Substitutions in a minibinder against a DUF1460 domain-containing protein

The target is a DUF1460 domain-containing protein from Syntrophales.

Target sequence: MRVEKNLSLRVFYIIDKNRVSRRQAAIQQGDLIAFATNQEGLDVAHVGFAVRRGGHLHLLHASSEGGAVAVSPETLPAYLKRHKTFTGILVARFS

Starting binder sequence: MSEGRLSRRDWEAVIEILRRGNPDGPDRELERRIAELLRHVRRAGRINARELLEIIRRYFQRRAR

All structures and binding outcomes here are predictions from computer models of the binder with its target, and none is a measurement.

Round 1. L38A shortens a leucine in the binder's second helix that rests against target V47, F49, H61 and V69. The substitution is predicted to weaken binding, and the starting design remains the parent sequence. The variant has no reliable placement on the target. Alanine probably leaves unfilled a largely nonpolar patch that leucine covers.

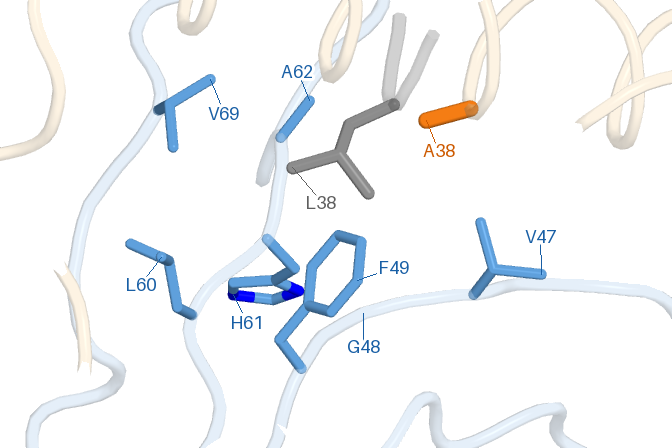
L38A near target V47, F49, H61 and V69, with the old side chain gray, the new one orange and target residues blue. The close-ups each come from a single predicted structure, whose polar contacts are dashed; the text follows the consensus of the predictions, so the two can differ.

Round 2. I56V+R63G changes binder I56, which grazes target L32 from the third helix, and R63, a tail residue with no lasting target contact. For this mutant, predicted binding is enhanced, and it becomes the parent sequence. The binder shifts: V56 now sits against target L9 and F94, G63 brushes target N6, and binder Q61 also reaches N6. The smaller valine may let the helix settle onto nonpolar surface, or glycine may free the tail; the two are not tested separately.

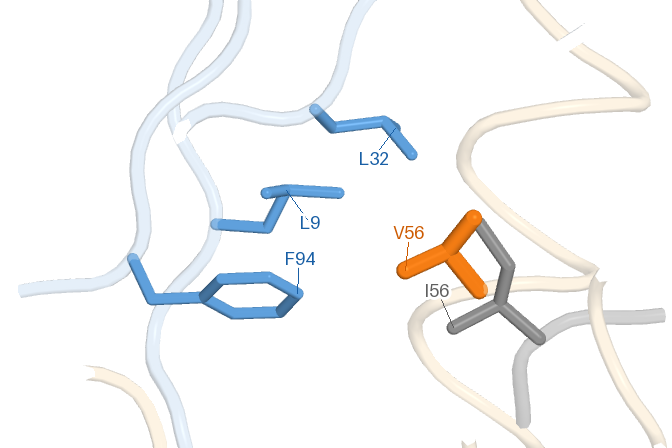
I56V with target L9, L32 and F94.

Round 3. P23K+L38R replaces binder P23, a loop residue without a persistent target contact, and L38, which covers target V47, F49, H61 and V69. Here the pair sharply lowers predicted binding and is dropped. No dependable binding position emerges. Burying a charged arginine among nonpolar side chains is the likelier problem, although losing proline could also loosen the loop.

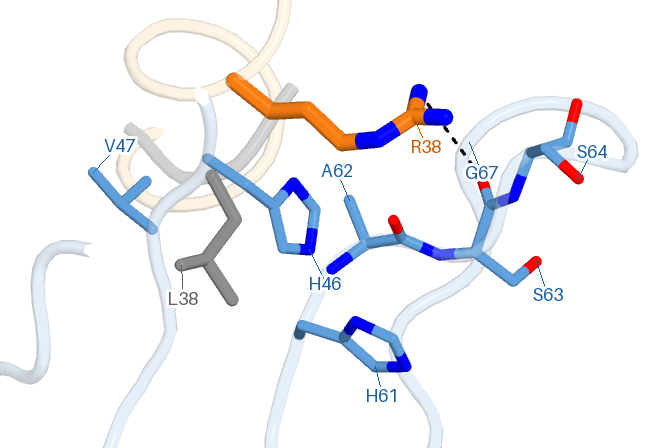
L38R with target V47, H61, A62 and S64.

Round 4. A13E+A35M enlarges two binder alanines: A13 lies against target Q29, and A35 only skims target V69. The variant is predicted to bind less avidly than the parent sequence, which stays. E13 forms a hydrogen bond to Q29 and M35 leans on V69, but binder V14 loses target F49. The larger side chains may pry the first helix away from F49, costing more than their new contacts return.

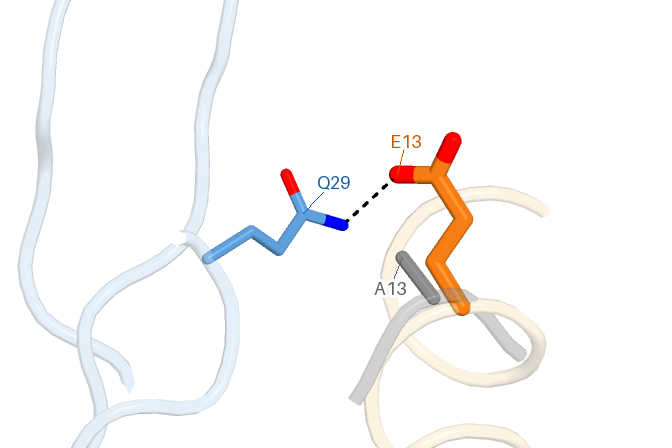
A13E beside target Q29.

Round 5. V41P alters a valine in the binder's second helix that contacts target V47. Introduced into the parent sequence, it produces a large predicted loss in binding and is discarded. The model cannot place this variant with any certainty. Proline lacks the backbone NH needed for helical hydrogen bonding, so it probably distorts the helix that also carries L38 and R42.

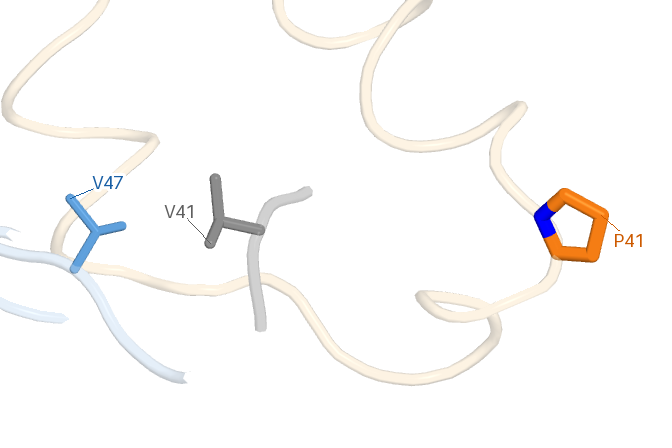
V41P, laid onto the parent's pose, beside target V47.

Round 6. A49G removes the methyl group of binder A49, a third-helix residue whose backbone hydrogen-bonds to the backbone of target L42. With A49G included, the binder is expected to underperform the parent sequence, so alanine stays. G49 makes only glancing contact with L42. Binder R62 gains a salt bridge with target E4, while binder Q61 loses target N6. Glycine's flexibility plausibly unsettles the helix and its backbone bond, and the new salt bridge does not appear to compensate.

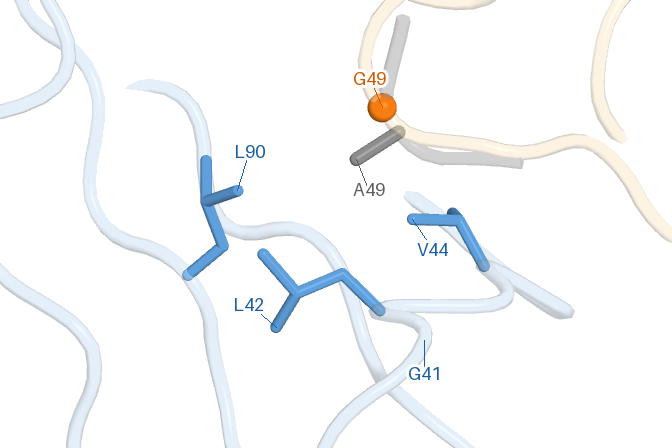
A49G with target G41, L42, V44 and L90.

Round 7. R62A trims a tail arginine of the binder that has a backbone hydrogen bond with target N6. The substitution is predicted to leave binding about as it is and is not kept. A62 just brushes target E4, and binder R65 picks up a backbone hydrogen bond with target R2. The tail seems able to trade one peripheral contact for another.

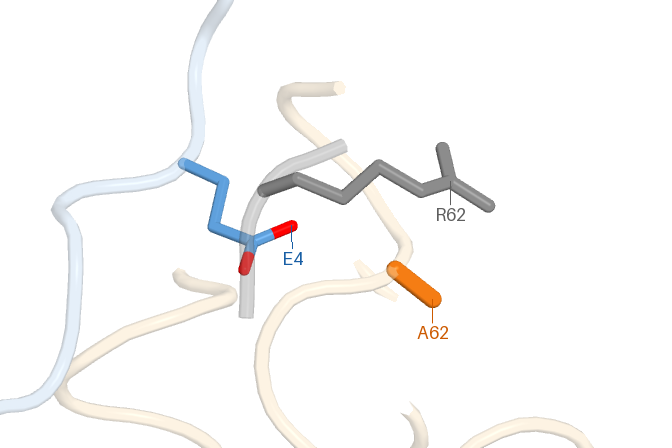
R62A near target E4, with the old binder laid onto the new pose.

Round 8. P23V+L38P takes proline out of the binder's loop, where it has no regular target partner, and puts one in place of L38, which meets target V47, F49, H61 and V69. Predicted binding of this mutant is greatly diminished, and the parent sequence stands. The modelled complex is too uncertain to assign contacts. Proline at 38 probably both kinks the helix and gives up leucine's reach; the share due to P23V is unknown.

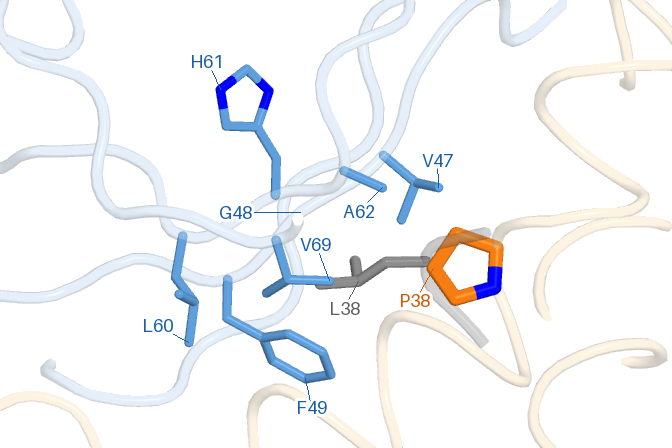
L38P with target V47, F49, H61 and V69.

Round 9. D10N+L38A neutralizes binder D10, which forms a salt bridge with target R53 and touches target V71, and shortens L38 over target V47, F49, H61 and V69. Here the substitutions lower predicted binding steeply, and neither is retained. No trustworthy pose is found. The drop exceeds that for L38A alone, hinting that the salt bridge matters, but round 1 used a different parent sequence, so the comparison is loose.

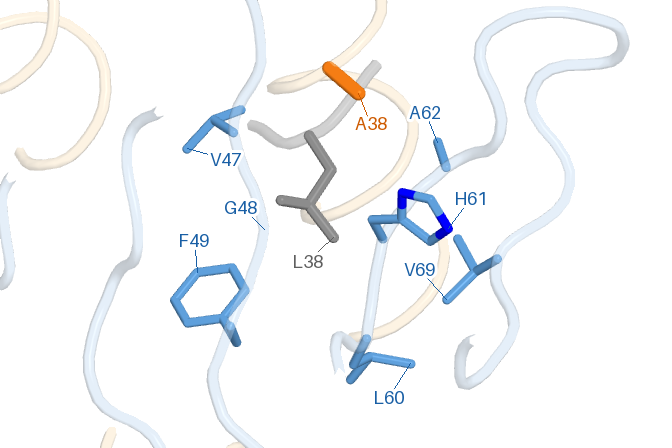
L38A with target V47, F49, L60, H61 and V69.

Round 10. R39H replaces a second-helix arginine of the binder that hydrogen-bonds to the backbone of target G67. The variant is expected to bind about as well as the parent sequence and is not adopted. H39 keeps the hydrogen bond and also lies against G67. Either side chain can donate to a backbone carbonyl, which may explain the tolerance.

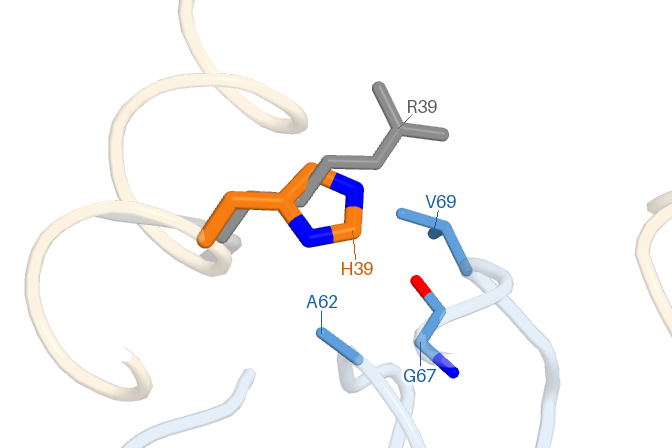
R39H with target A62, G67 and V69.

Round 11. L38P+R46W changes binder L38, seated on target V47, F49, H61 and V69, and the loop residue R46, which rests on target D43. Introduced into the parent sequence, the pair produces a severe loss in predicted binding and is set aside. The binder finds no well-defined position. As in round 8, proline at 38 is a plausible cause, so little can be inferred about tryptophan at 46.

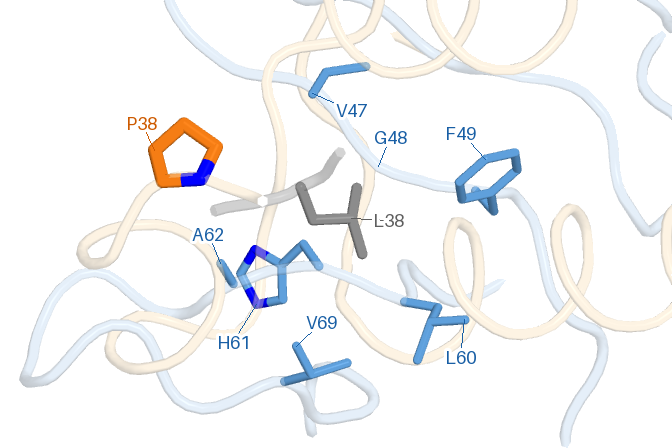
L38P, laid onto the parent's pose, with target V47, F49, H61 and V69.

Round 12. L37E+L53A replaces two binder leucines: L37 contacts target F49, and L53 contacts target L9 and V11. As long as both substitutions are included, the binder is expected to fall far behind the parent sequence, which is retained. Its placement becomes unreliable. Glutamate puts a charge beside an aromatic ring, while alanine withdraws nonpolar surface from the third helix. Either could hurt the interface or the binder's fold.

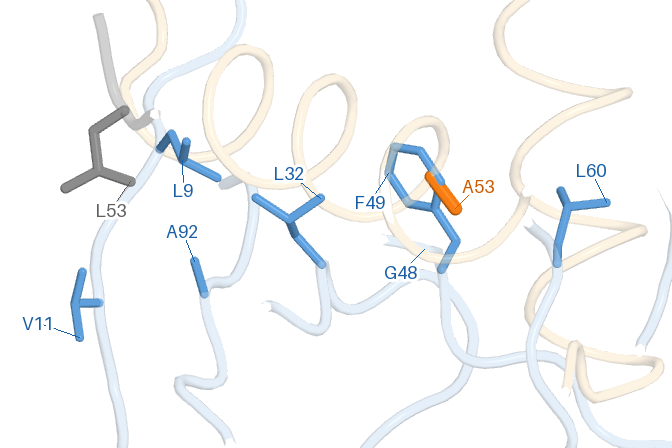
L53A, laid onto the parent's pose, with target L9, V11 and L32.

Round 13. L6M+Q61Y alters both ends of the binder. L6 lies on target L60, V69 and A70; Q61 touches target N6 and L7 and hydrogen-bonds to the L7 backbone. The pair is predicted to leave binding essentially unchanged and is not carried forward. M6 meets L60, A70 and V71, exchanging one target valine for another. Y61 rests on target L7 and S8 and hydrogen-bonds to the backbone of L7, S8 and L9. Extra hydrogen bonds at an exposed edge may gain little over those made with water.

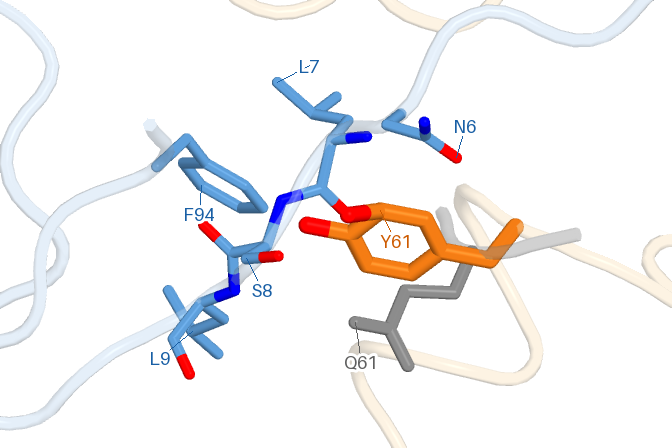
Q61Y with target N6, L7, S8 and L9.

Round 14. I17A+L18A shortens neighbors in the binder's first helix: I17 contacts target G30, and L18 contacts target L7 and F94. The mutant's predicted binding is greatly enhanced, and it becomes the parent sequence. A17 still meets G30 and A18 still meets F94, while the L7 contact disappears and binder Q61 loses target N6. These contacts do not explain the gain. Small, helix-favoring alanines may relieve crowding, but neither substitution can be credited alone.

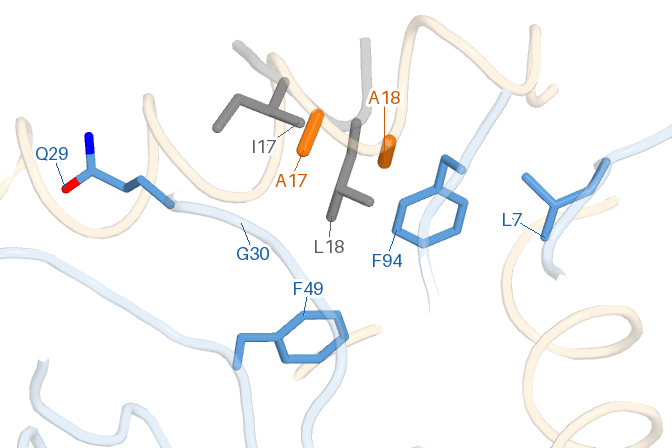
I17A+L18A with target L7, Q29, G30, F49 and F94.

Round 15. L37A+L38Q replaces binder L37, which touches target F49, and L38, which spans target V47, F49, H61 and V69. Here predicted binding falls heavily, and the parent sequence is unchanged. No convincing complex is modelled. Glutamine is close to leucine in size but polar, and alanine is much shorter, so together they probably strip the nonpolar cover from F49 and its neighbors.

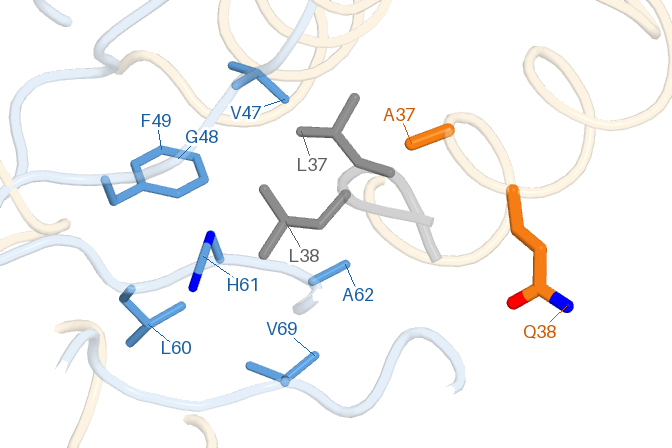
L37A+L38Q, laid onto the parent's pose, with target V47, F49, H61 and V69.

Round 16. L6P changes the leucine in the binder's N-terminal loop that lies on target L60, V69 and A70. The variant is predicted to bind more avidly than the parent sequence and takes its place. P6 keeps those partners and adds target V71. Methionine also reaches V71 in round 13, but gives up V69. Proline may suit this site because its compact ring fits the whole patch and stiffens a loop, with no helix hydrogen bond to break.

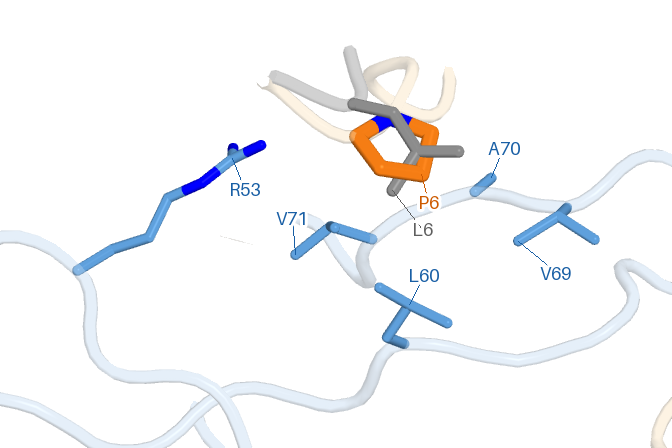
L6P with target L60, V69, A70 and V71.

Round 17. G4A adds a methyl group to binder G4, a loop residue joined to target V71 by a hydrogen bond between their backbones. Introduced into the parent sequence, it produces no net change in predicted binding, and glycine is kept. A4 makes the same bond, suggesting that this contact needs no special flexibility from glycine.

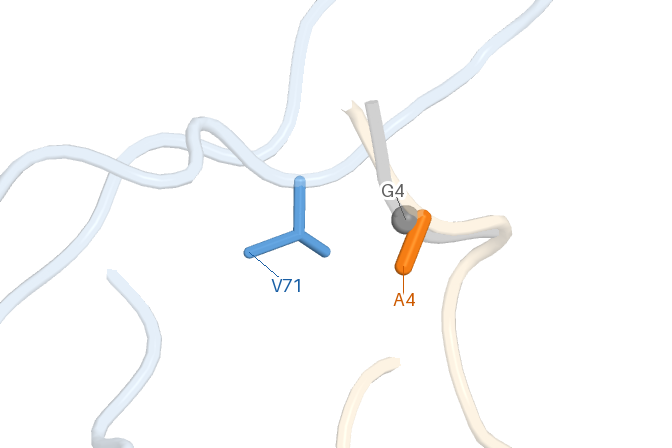
G4A beside target V71.

Round 18. R42H+L53R replaces binder R42, which rests on target A62 and S64 and hydrogen-bonds to the backbone of S63 and S64, and binder L53, which touches target L9. With both included, the binder is expected to track the parent sequence closely, and they are not adopted. H42 stays against A62 and S64 without the hydrogen bonds, and R53 has no sustained target contact. Binder R46 and I47 gain packing against target D43 and V44, respectively, perhaps offsetting the losses. This tolerance points toward L37E as the larger problem in round 12, though the parent and the replacement at 53 both differ.

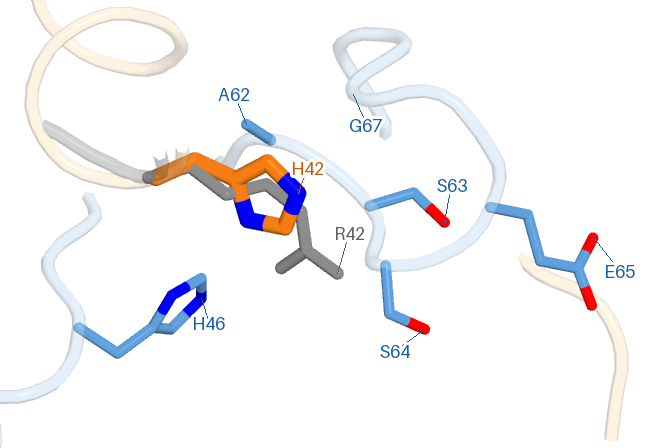
R42H with target A62, S63, S64 and G67.

The best design is the round 16 variant, L6P+I17A+L18A+I56V+R63G relative to the start. Its interface is modelled with confidence, and it is predicted to bind far better than the starting design.

Final binder sequence: MSEGRPSRRDWEAVIEAARRGNPDGPDRELERRIAELLRHVRRAGRINARELLEIVRRYFQRGAR

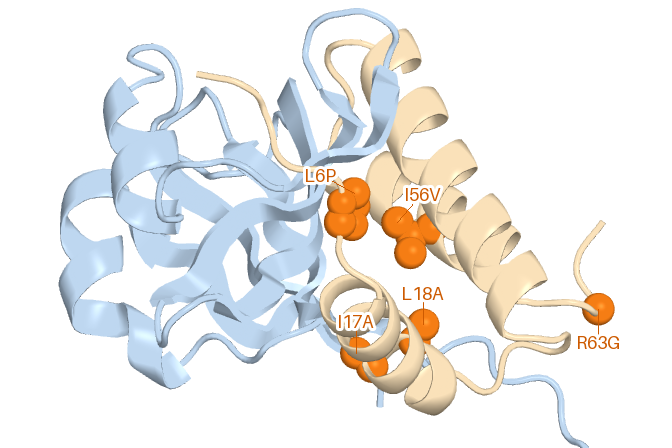
The final complex, with the target pale blue, the binder pale orange and side chains that differ from the start as orange spheres.

The predictions favor nonpolar cover over the target's strands, centered on V47, F49, L60, H61 and V69. Binder L38 spans this patch, and every variant replacing it is predicted to bind worse. Binder V14, I34 and L37 surround target F49, and binder V41 meets target V47. Near target L60, V69, A70 and V71, the models favor proline at binder position 6. They also favor alanines at binder 17 and 18, facing target G30 and F94, and valine at 56 against target L9 and F94, though these gains come from paired substitutions.

Polar contacts worth preserving in the models are the backbone bonds from binder G4, I47 and A49 to target V71, V44 and L42, and possibly the salt bridge from binder D10 to target R53. Binder positions 4, 39, 42, 53, 61 and 62 appear to accept some change. The predictions argue against short, polar or charged residues at binder 37 and 38, proline within the second helix, glycine at 49, and enlarging 13 and 35 together. Added hydrogen bonds or salt bridges at the rim do not by themselves signal stronger predicted binding.